Researcher: This site on cyclic pyranopterin monophosphate synthase is a greasy helical surface bordered by lysines and aspartates, so a binder has to cover hydrocarbon without stranding charges away from water.

The target is: MVNIGDKSSSPRRAIAQGRVLLHSADALALVQQAGRKKGDVLTVAKIAGVMGAKLTGQLIPLCHPIALDHVQVDLALNPSHQAVDIEAHTECTGKTGVEMEALTAVTLAGLTIIDMCKSVARNATLTDVRVTFKTGGKSGTYQESAE

The starting minibinder, 63 residues long, is: MSDYDELERLVSELLDNGGPLPAEDIRRFIRIIRENFSPSEPSAARILRRLERSLDRAERAAQ

Predicted structure:
Amino acid sequence: MVNIGDKSSSPRRAIAQGRVLLHSADALALVQQAGRKKGDVLTVAKIAGVMGAKLTGQLIPLCHPIALDHVQVDLALNPSHQAVDIEAHTECTGKTGVEMEALTAVTLAGLTIIDMCKSVARNATLTDVRVTFKTGGKSGTYQESAE
Amino acid sequence: MSDYDELERLVSELLDNGGPLPAEDIRRFIRIIRENFSPSEPSAARILRRLERSLDRAERAAQ
């Protein structure tokens, strides 16, 4: 029996980040009001991100479905850049990394922000979507350099 | 398994701490959950029950 299939299950973690540039003071104000009015943009975007992570295997044809142990989507306002910063953290125990699930979470959270702000932000842009940390594979830990 | 824990927490936060959602949005959310998550998962069933109660309230308020 050759050891070709010896990808043992191990804890896998990934973090992805992205940014929505709103390009609109009205859109920034809409997002800042999220805790005080119905249609809370940030909470809906977090939900979409979590759902995106869970559905990644259905959306990306060669990405195998994964039962995630943990998904978290964090959003932070950046008023000086009229932006929303997005971070997604994914974990599983398995034979495959979970970076694509983190990327999908960031992407769908960002698209949700754009959709909910589109009446006041015509040119909102999802940018800088990338993996910033992953660990648990045989190749070891990847971490994006600060700066 | 707890792969629904974060989704359930966020849905509860949306429904408990946000303002009321329009009924049309709640209906769409129920459909998405039903189509993409197993009803045999206890967390998914809890999410659906919460959304269905919220839908009933939204539909009564619109009358």

Modeller: The binder's first two helices lie over the target stretch from Thr43 to Leu55, with the first also reaching target Val71 on a nearby strand. All the structures and outcomes we discuss are computed, and none is measured.

Researcher: Binder Asp3 makes a backbone hydrogen bond with target Lys54, and binder Leu14 rests against target Thr43, Val44 and Ile47. Before I order D3H with L14I, does the pair hurt binding?

Modeller: Yes, predicted binding suffers, so the starting design stays. No reliable pose emerges. Isoleucine branches nearer the backbone and may fit less well, but either swap could be responsible.

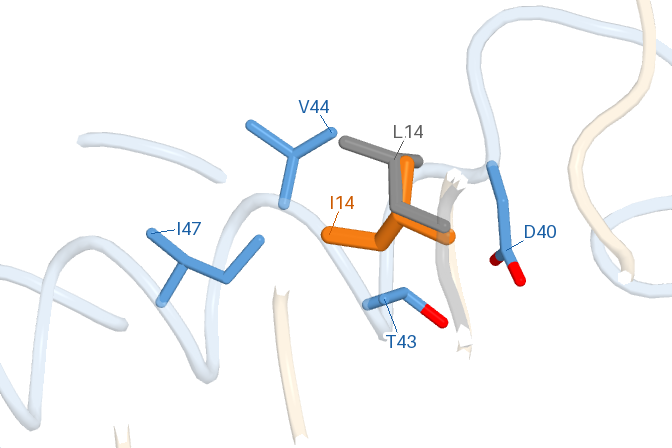
L14I is overlaid on the earlier pose, with the old side chain gray, the new one orange, and target Thr43, Val44 and Ile47 blue. Throughout, dashed lines are the polar contacts of just the one model drawn; the text follows the consensus of the predictions, so the two can differ.

Researcher: Binder Leu7 touches target Val50 and Met51, Leu10 meets target Lys46 and Ile47, and Phe29 shares that isoleucine. Would I regret ordering L7G, L10F and F29W together?

Modeller: Probably; modelled binding gets worse, and the variant cannot be placed with confidence. Glycine removes a hydrophobic side chain and tends to loosen helices, while the larger rings may crowd target Ile47.

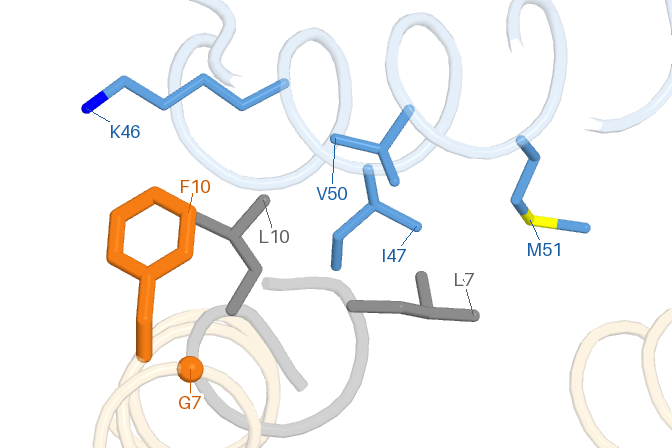
L10F and L7G are overlaid on the earlier pose beside target Lys46, Ile47, Val50 and Met51.

Researcher: On the binder's second helix, Ile32 contacts target Met51 and Asn36 contacts target Leu55. Do I32Q and N36V make it stick better?

Modeller: Yes, predicted binding improves greatly, making this the current lead. Val36 sits against target Leu55, while Gln32 has no lasting contact. Binder Ile33 now reaches target Met51, and Leu7 gains target Ile47. Valine plausibly suits a leucine neighbour better than a polar amide does, though both swaps come together.

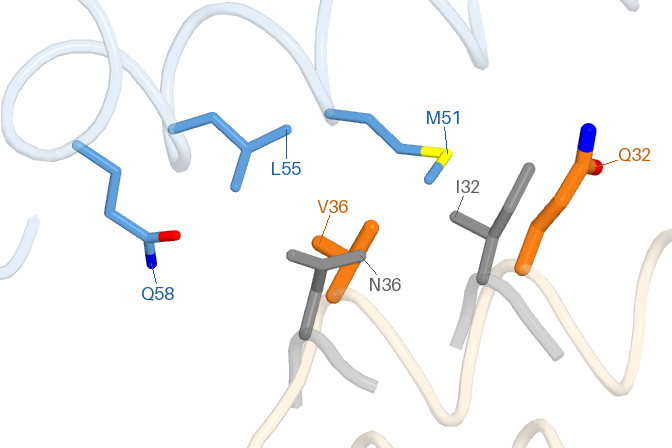
N36V and I32Q are shown with target Met51, Leu55 and Gln58.

Researcher: Binder Arg9 and Leu21 have no steady partners, while Val36 touches target Leu55. Briefly: R9A, L21V, V36N and binding?

Modeller: They impair it severely in the prediction, leaving no dependable pose. That fits a preference for a nonpolar side chain at binder position 36, although the other swaps may contribute.

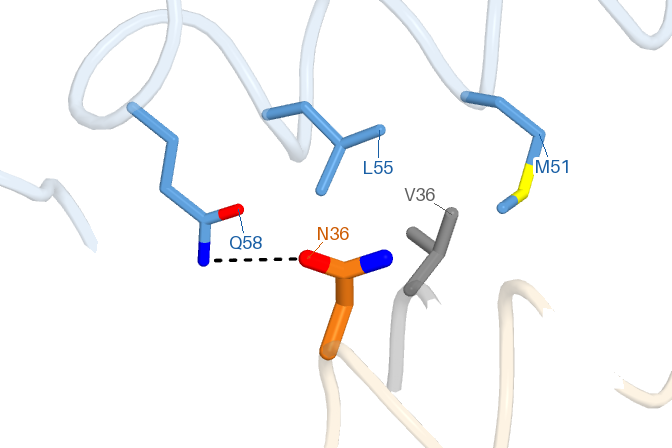
V36N is shown near target Met51, Leu55 and Gln58.

Researcher: Binder Ser2 grazes target Asp69, Leu10 lies against target Lys46 and Ile47, and Pro22, in a loop, has no steady contact. Would the S2N, L10F, P22Y variant be a stronger or weaker candidate?

Modeller: Much weaker, the prediction suggests, and its placement is uncertain. Both variants carrying L10F fare poorly, hinting that a rigid ring fits badly there, but neither isolates it.

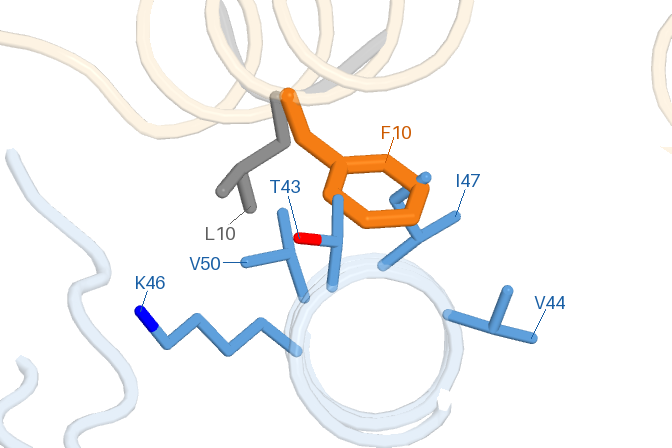
L10F is overlaid on the earlier pose among target Thr43, Lys46, Ile47 and Val50.

Researcher: Binder Met1 brushes target Asp69 and His70, and Pro20 brushes target Lys38. Before M1H and P20D go on the order sheet, do they hurt binding?

Modeller: No, they are predicted to be essentially neutral, so the current lead stands. His1 just reaches target Asp69, and Asp20 just reaches target Lys38. Such glancing loop contacts probably contribute little.

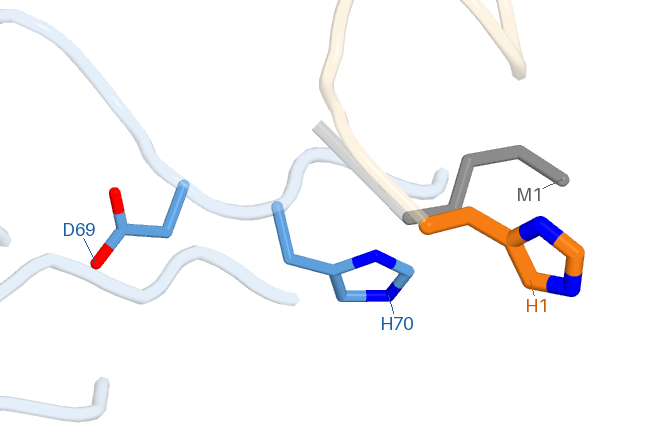
M1H is shown beside target Asp69 and His70.

Researcher: Binder Leu14 covers target Thr43, Val44 and Ile47, whereas Asp16 and Asp25 hold no steady contact. Is L14F with D16A and D25Y something I'd regret?

Modeller: Probably; computed binding gets far worse, with no trustworthy pose. Phenylalanine may fit poorly where leucine sat, though losing the two aspartates could also matter.

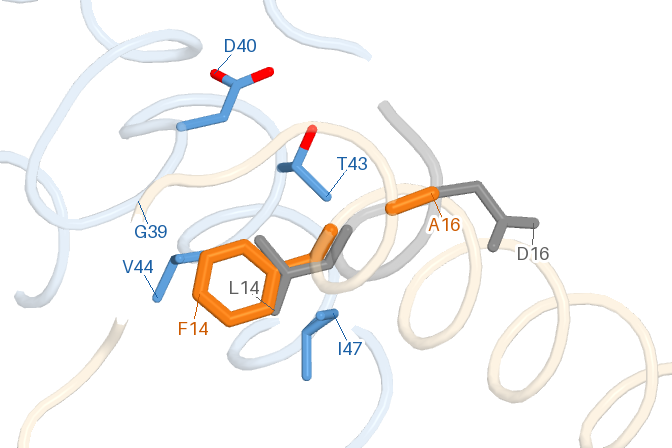
L14F and D16A are shown with target Asp40, Thr43, Val44 and Ile47.

Researcher: In the current lead, Asp3 touches target Lys54, Leu68 and Val71, forming a salt bridge with the lysine, which binder Tyr4 only skims. Do D3A and Y4D improve the grip?

Modeller: Yes, predicted binding improves by a wide margin, and both carry forward. Ala3 rests on target Val71, and Asp4 takes over the salt bridge. Binder Met1 gains a backbone-to-backbone hydrogen bond with target Val71, while Ile33 loses its packing against target Met51. Moving the charge along may let the binder's tip settle against the strand.

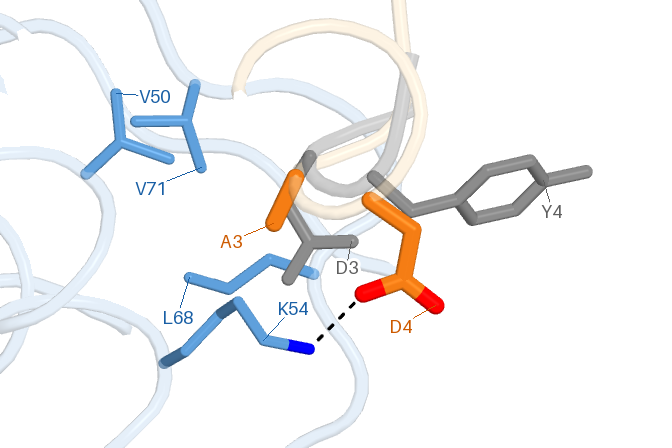
D3A and Y4D are shown with target Lys54, Leu68 and Val71.

Researcher: Binder Leu21 lightly touches target Gly39, as Asp25 does target Lys38. Is the L21I, D25E variant stronger or weaker?

Modeller: Neither; it is modelled as about equivalent and is not kept. Neither new side chain holds a contact, which suggests those light touches matter little.

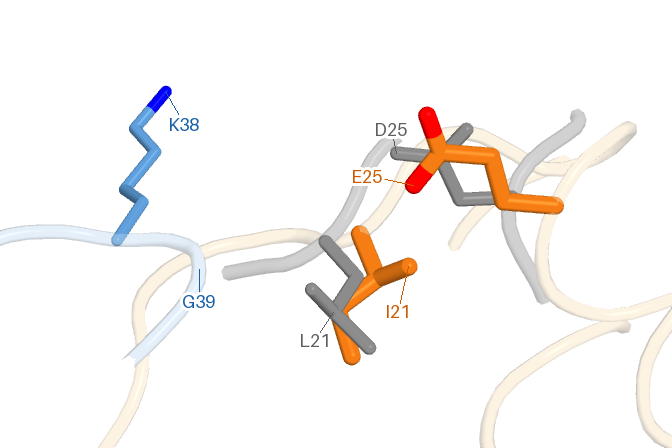
L21I and D25E are shown near target Lys38 and Gly39.

Researcher: Binder Asp25 still grazes target Lys38, and Phe29 leans on target Ile47. Before I order D25E with F29L, does binding suffer?

Modeller: Yes, it is predicted to weaken. Neither Glu25 nor Leu29 keeps a steady contact. In this setting the smaller leucine may leave target Ile47 less covered, but its effect is not separated from that of D25E.

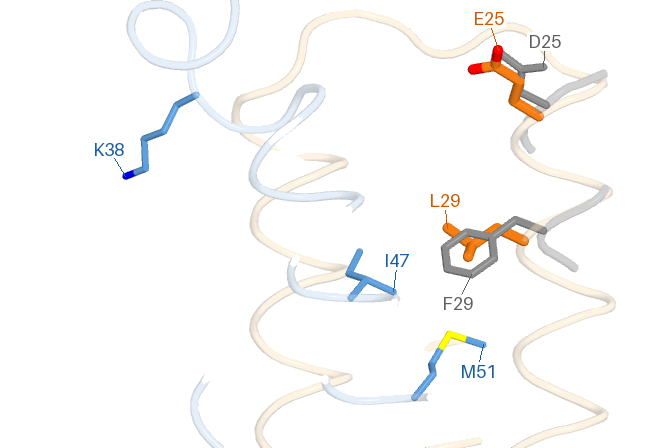
F29L and D25E are shown with target Lys38, Ile47 and Met51.

Researcher: Binder Leu21 skims target Gly39, and the binder's own Ser43 and Ile47, on its third helix, have no steady target contact. Would I regret L21I, S43A and I47A?

Modeller: No, predicted binding improves, and this becomes the current lead. Ile21 brushes target Lys38, and binder Glu6 gains target Val50. However, Asp4 loses its salt bridge, and Leu7 loses target Ile47 and Met51. These contacts do not explain the gain; helix-friendly alanines might steady the binder's fold.

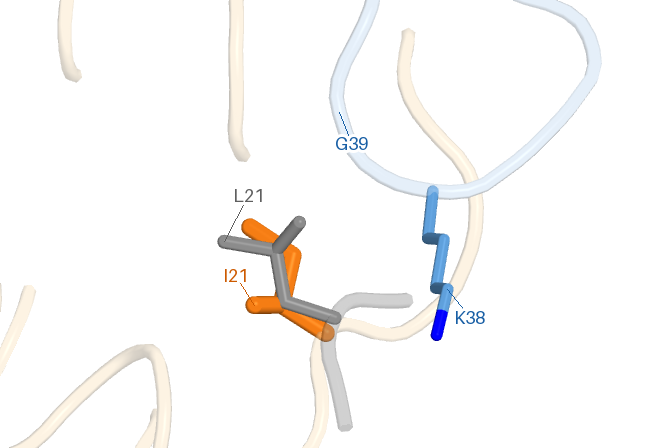
L21I is shown beside target Lys38 and Gly39.

Researcher: Binder Glu13 lies against target Thr43, and Phe37, just past the second helix, against target Lys54. Do E13F and F37L make the binder stick better?

Modeller: No, expected binding is far worse, and no convincing pose appears. Leucine may cover the lysine's hydrocarbon stem less well than a flat ring, or Phe13 may crowd a polar edge of the site.

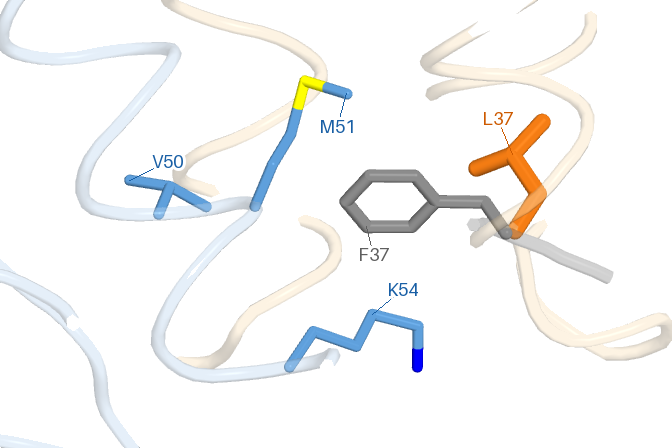
F37L is overlaid on the earlier pose near target Val50, Met51 and Lys54.

Researcher: Binder Leu14 now contacts target Gly39, Thr43 and Val44, while Ile33 just reaches target Met51. Briefly: L14Q, I33V and binding?

Modeller: They impair it, as modelled. Gln14 touches target Gly39 and hydrogen-bonds to the backbone of target Asp40; Val33 has no steady partner. The salt bridge to target Lys54 passes from binder Glu41 to Asp4, Phe37 gains target Met51, and Glu13 loses target Thr43. The new hydrogen bond may not repay the lost nonpolar packing.

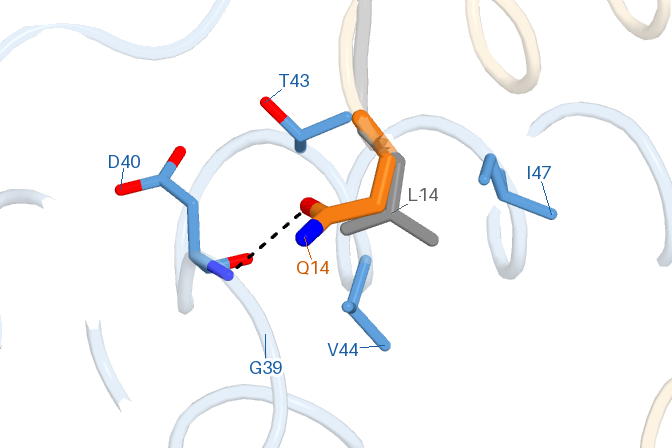
L14Q is shown with target Gly39, Asp40, Thr43 and Val44.

Researcher: Binder Phe29 rests on target Ile47, and Glu35, on the same helix, has no steady contact. Would F29L with E35R be stronger or weaker?

Modeller: Stronger, by the prediction, so it becomes the current lead. Leu29 only grazes target Ile47, and Arg35 finds no lasting partner, so the contacts offer no explanation. Since F29L also appears in a weaker variant, the accompanying swaps seem to matter.

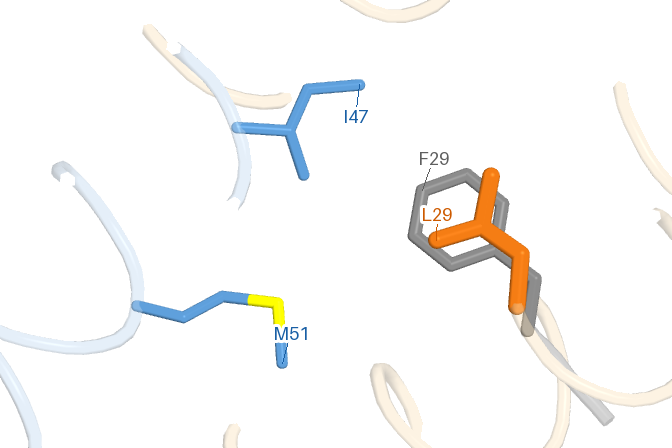
F29L is shown near target Ile47 and Met51.

Researcher: Binder Leu14 sits on target Thr43, and Asp25 now has no steady contact. Before I order L14N with D25E, does the pair hurt binding?

Modeller: Yes, predicted binding suffers badly. Asn14 still touches target Thr43, and its backbone hydrogen-bonds to that of target Gly39. Binder Leu7 gains target Ile47 and Leu15 gains target Thr43, while Glu13 leaves target Thr43 and Asp40. Despite the added contacts, partly burying an amide in place of leucine may be costly.

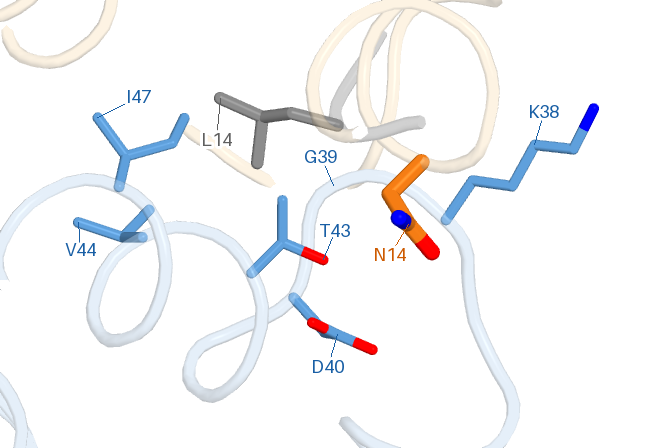
L14N is shown with target Gly39, Asp40 and Thr43.

Researcher: Binder Leu10 presses on target Lys46 and Ile47. Glu13 touches target Thr43, close to the like charge of target Asp40. Would I regret L10I with E13I?

Modeller: Probably; computed binding falls steeply. Ile10 contacts target Thr43, Lys46 and Ile47, while Ile13 hardly reaches that threonine. Two beta-branched residues may strain the first helix, outweighing any relief from charge repulsion.

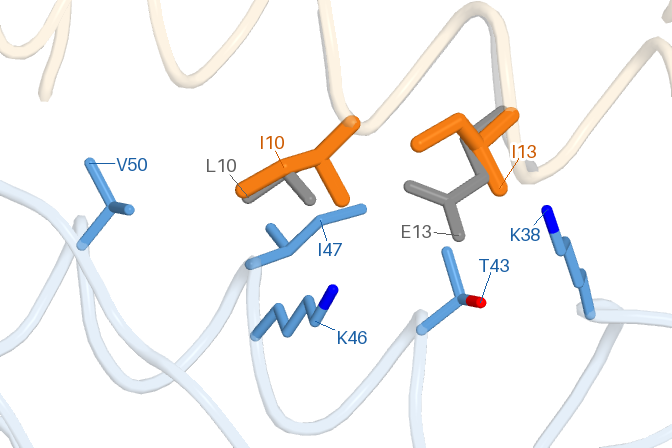
L10I and E13I are shown with target Thr43, Lys46 and Ile47.

Researcher: Which design comes out best overall?

Modeller: The one carrying D3A, Y4D, L21I, F29L, I32Q, E35R, N36V, S43A and I47A. It is predicted to bind far better than the start, with a confidently modelled interface.

Its sequence is: MSADDELERLVSELLDNGGPIPAEDIRRLIRQIRRVFSPSEPAAARALRRLERSLDRAERAAQ

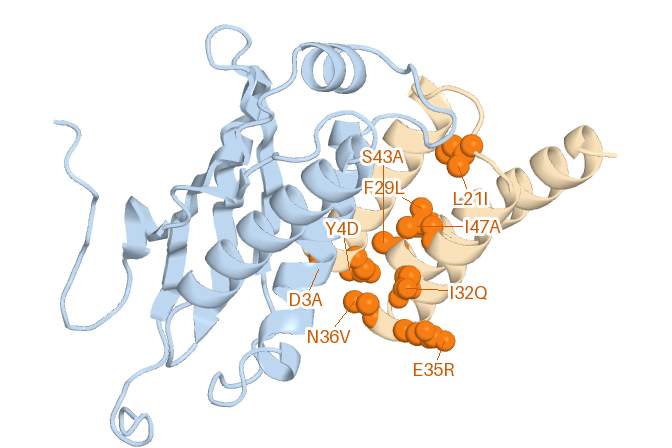
The final complex shows the target in pale blue and the binder in pale orange, with side chains that differ from the start as orange spheres.

Researcher: What does this target want from a binder?

Modeller: The predictions favor aliphatic side chains along the target helix: binder Leu10 on target Lys46 and Ile47, Leu14 on target Thr43, and Val36 on target Met51, Lys54 and Leu55. Around target Lys54 they favor an aromatic ring and a carboxylate, here binder Phe37 and Glu41. Binder Glu6 and Glu13 add packing on target Val50 and Thr43, respectively. At the binder's tip, a small Ala3 paired with Asp4 is favored, and residues 1 and 2 make backbone hydrogen bonds to the target strand from Asp69 to Val71.

Because swaps come in groups, the cautions are inferences. The predictions disfavor aromatic or beta-branched replacements at binder positions 10 and 14, amides at 14 and 36, bulky hydrophobes at 13, and losing the ring at 37.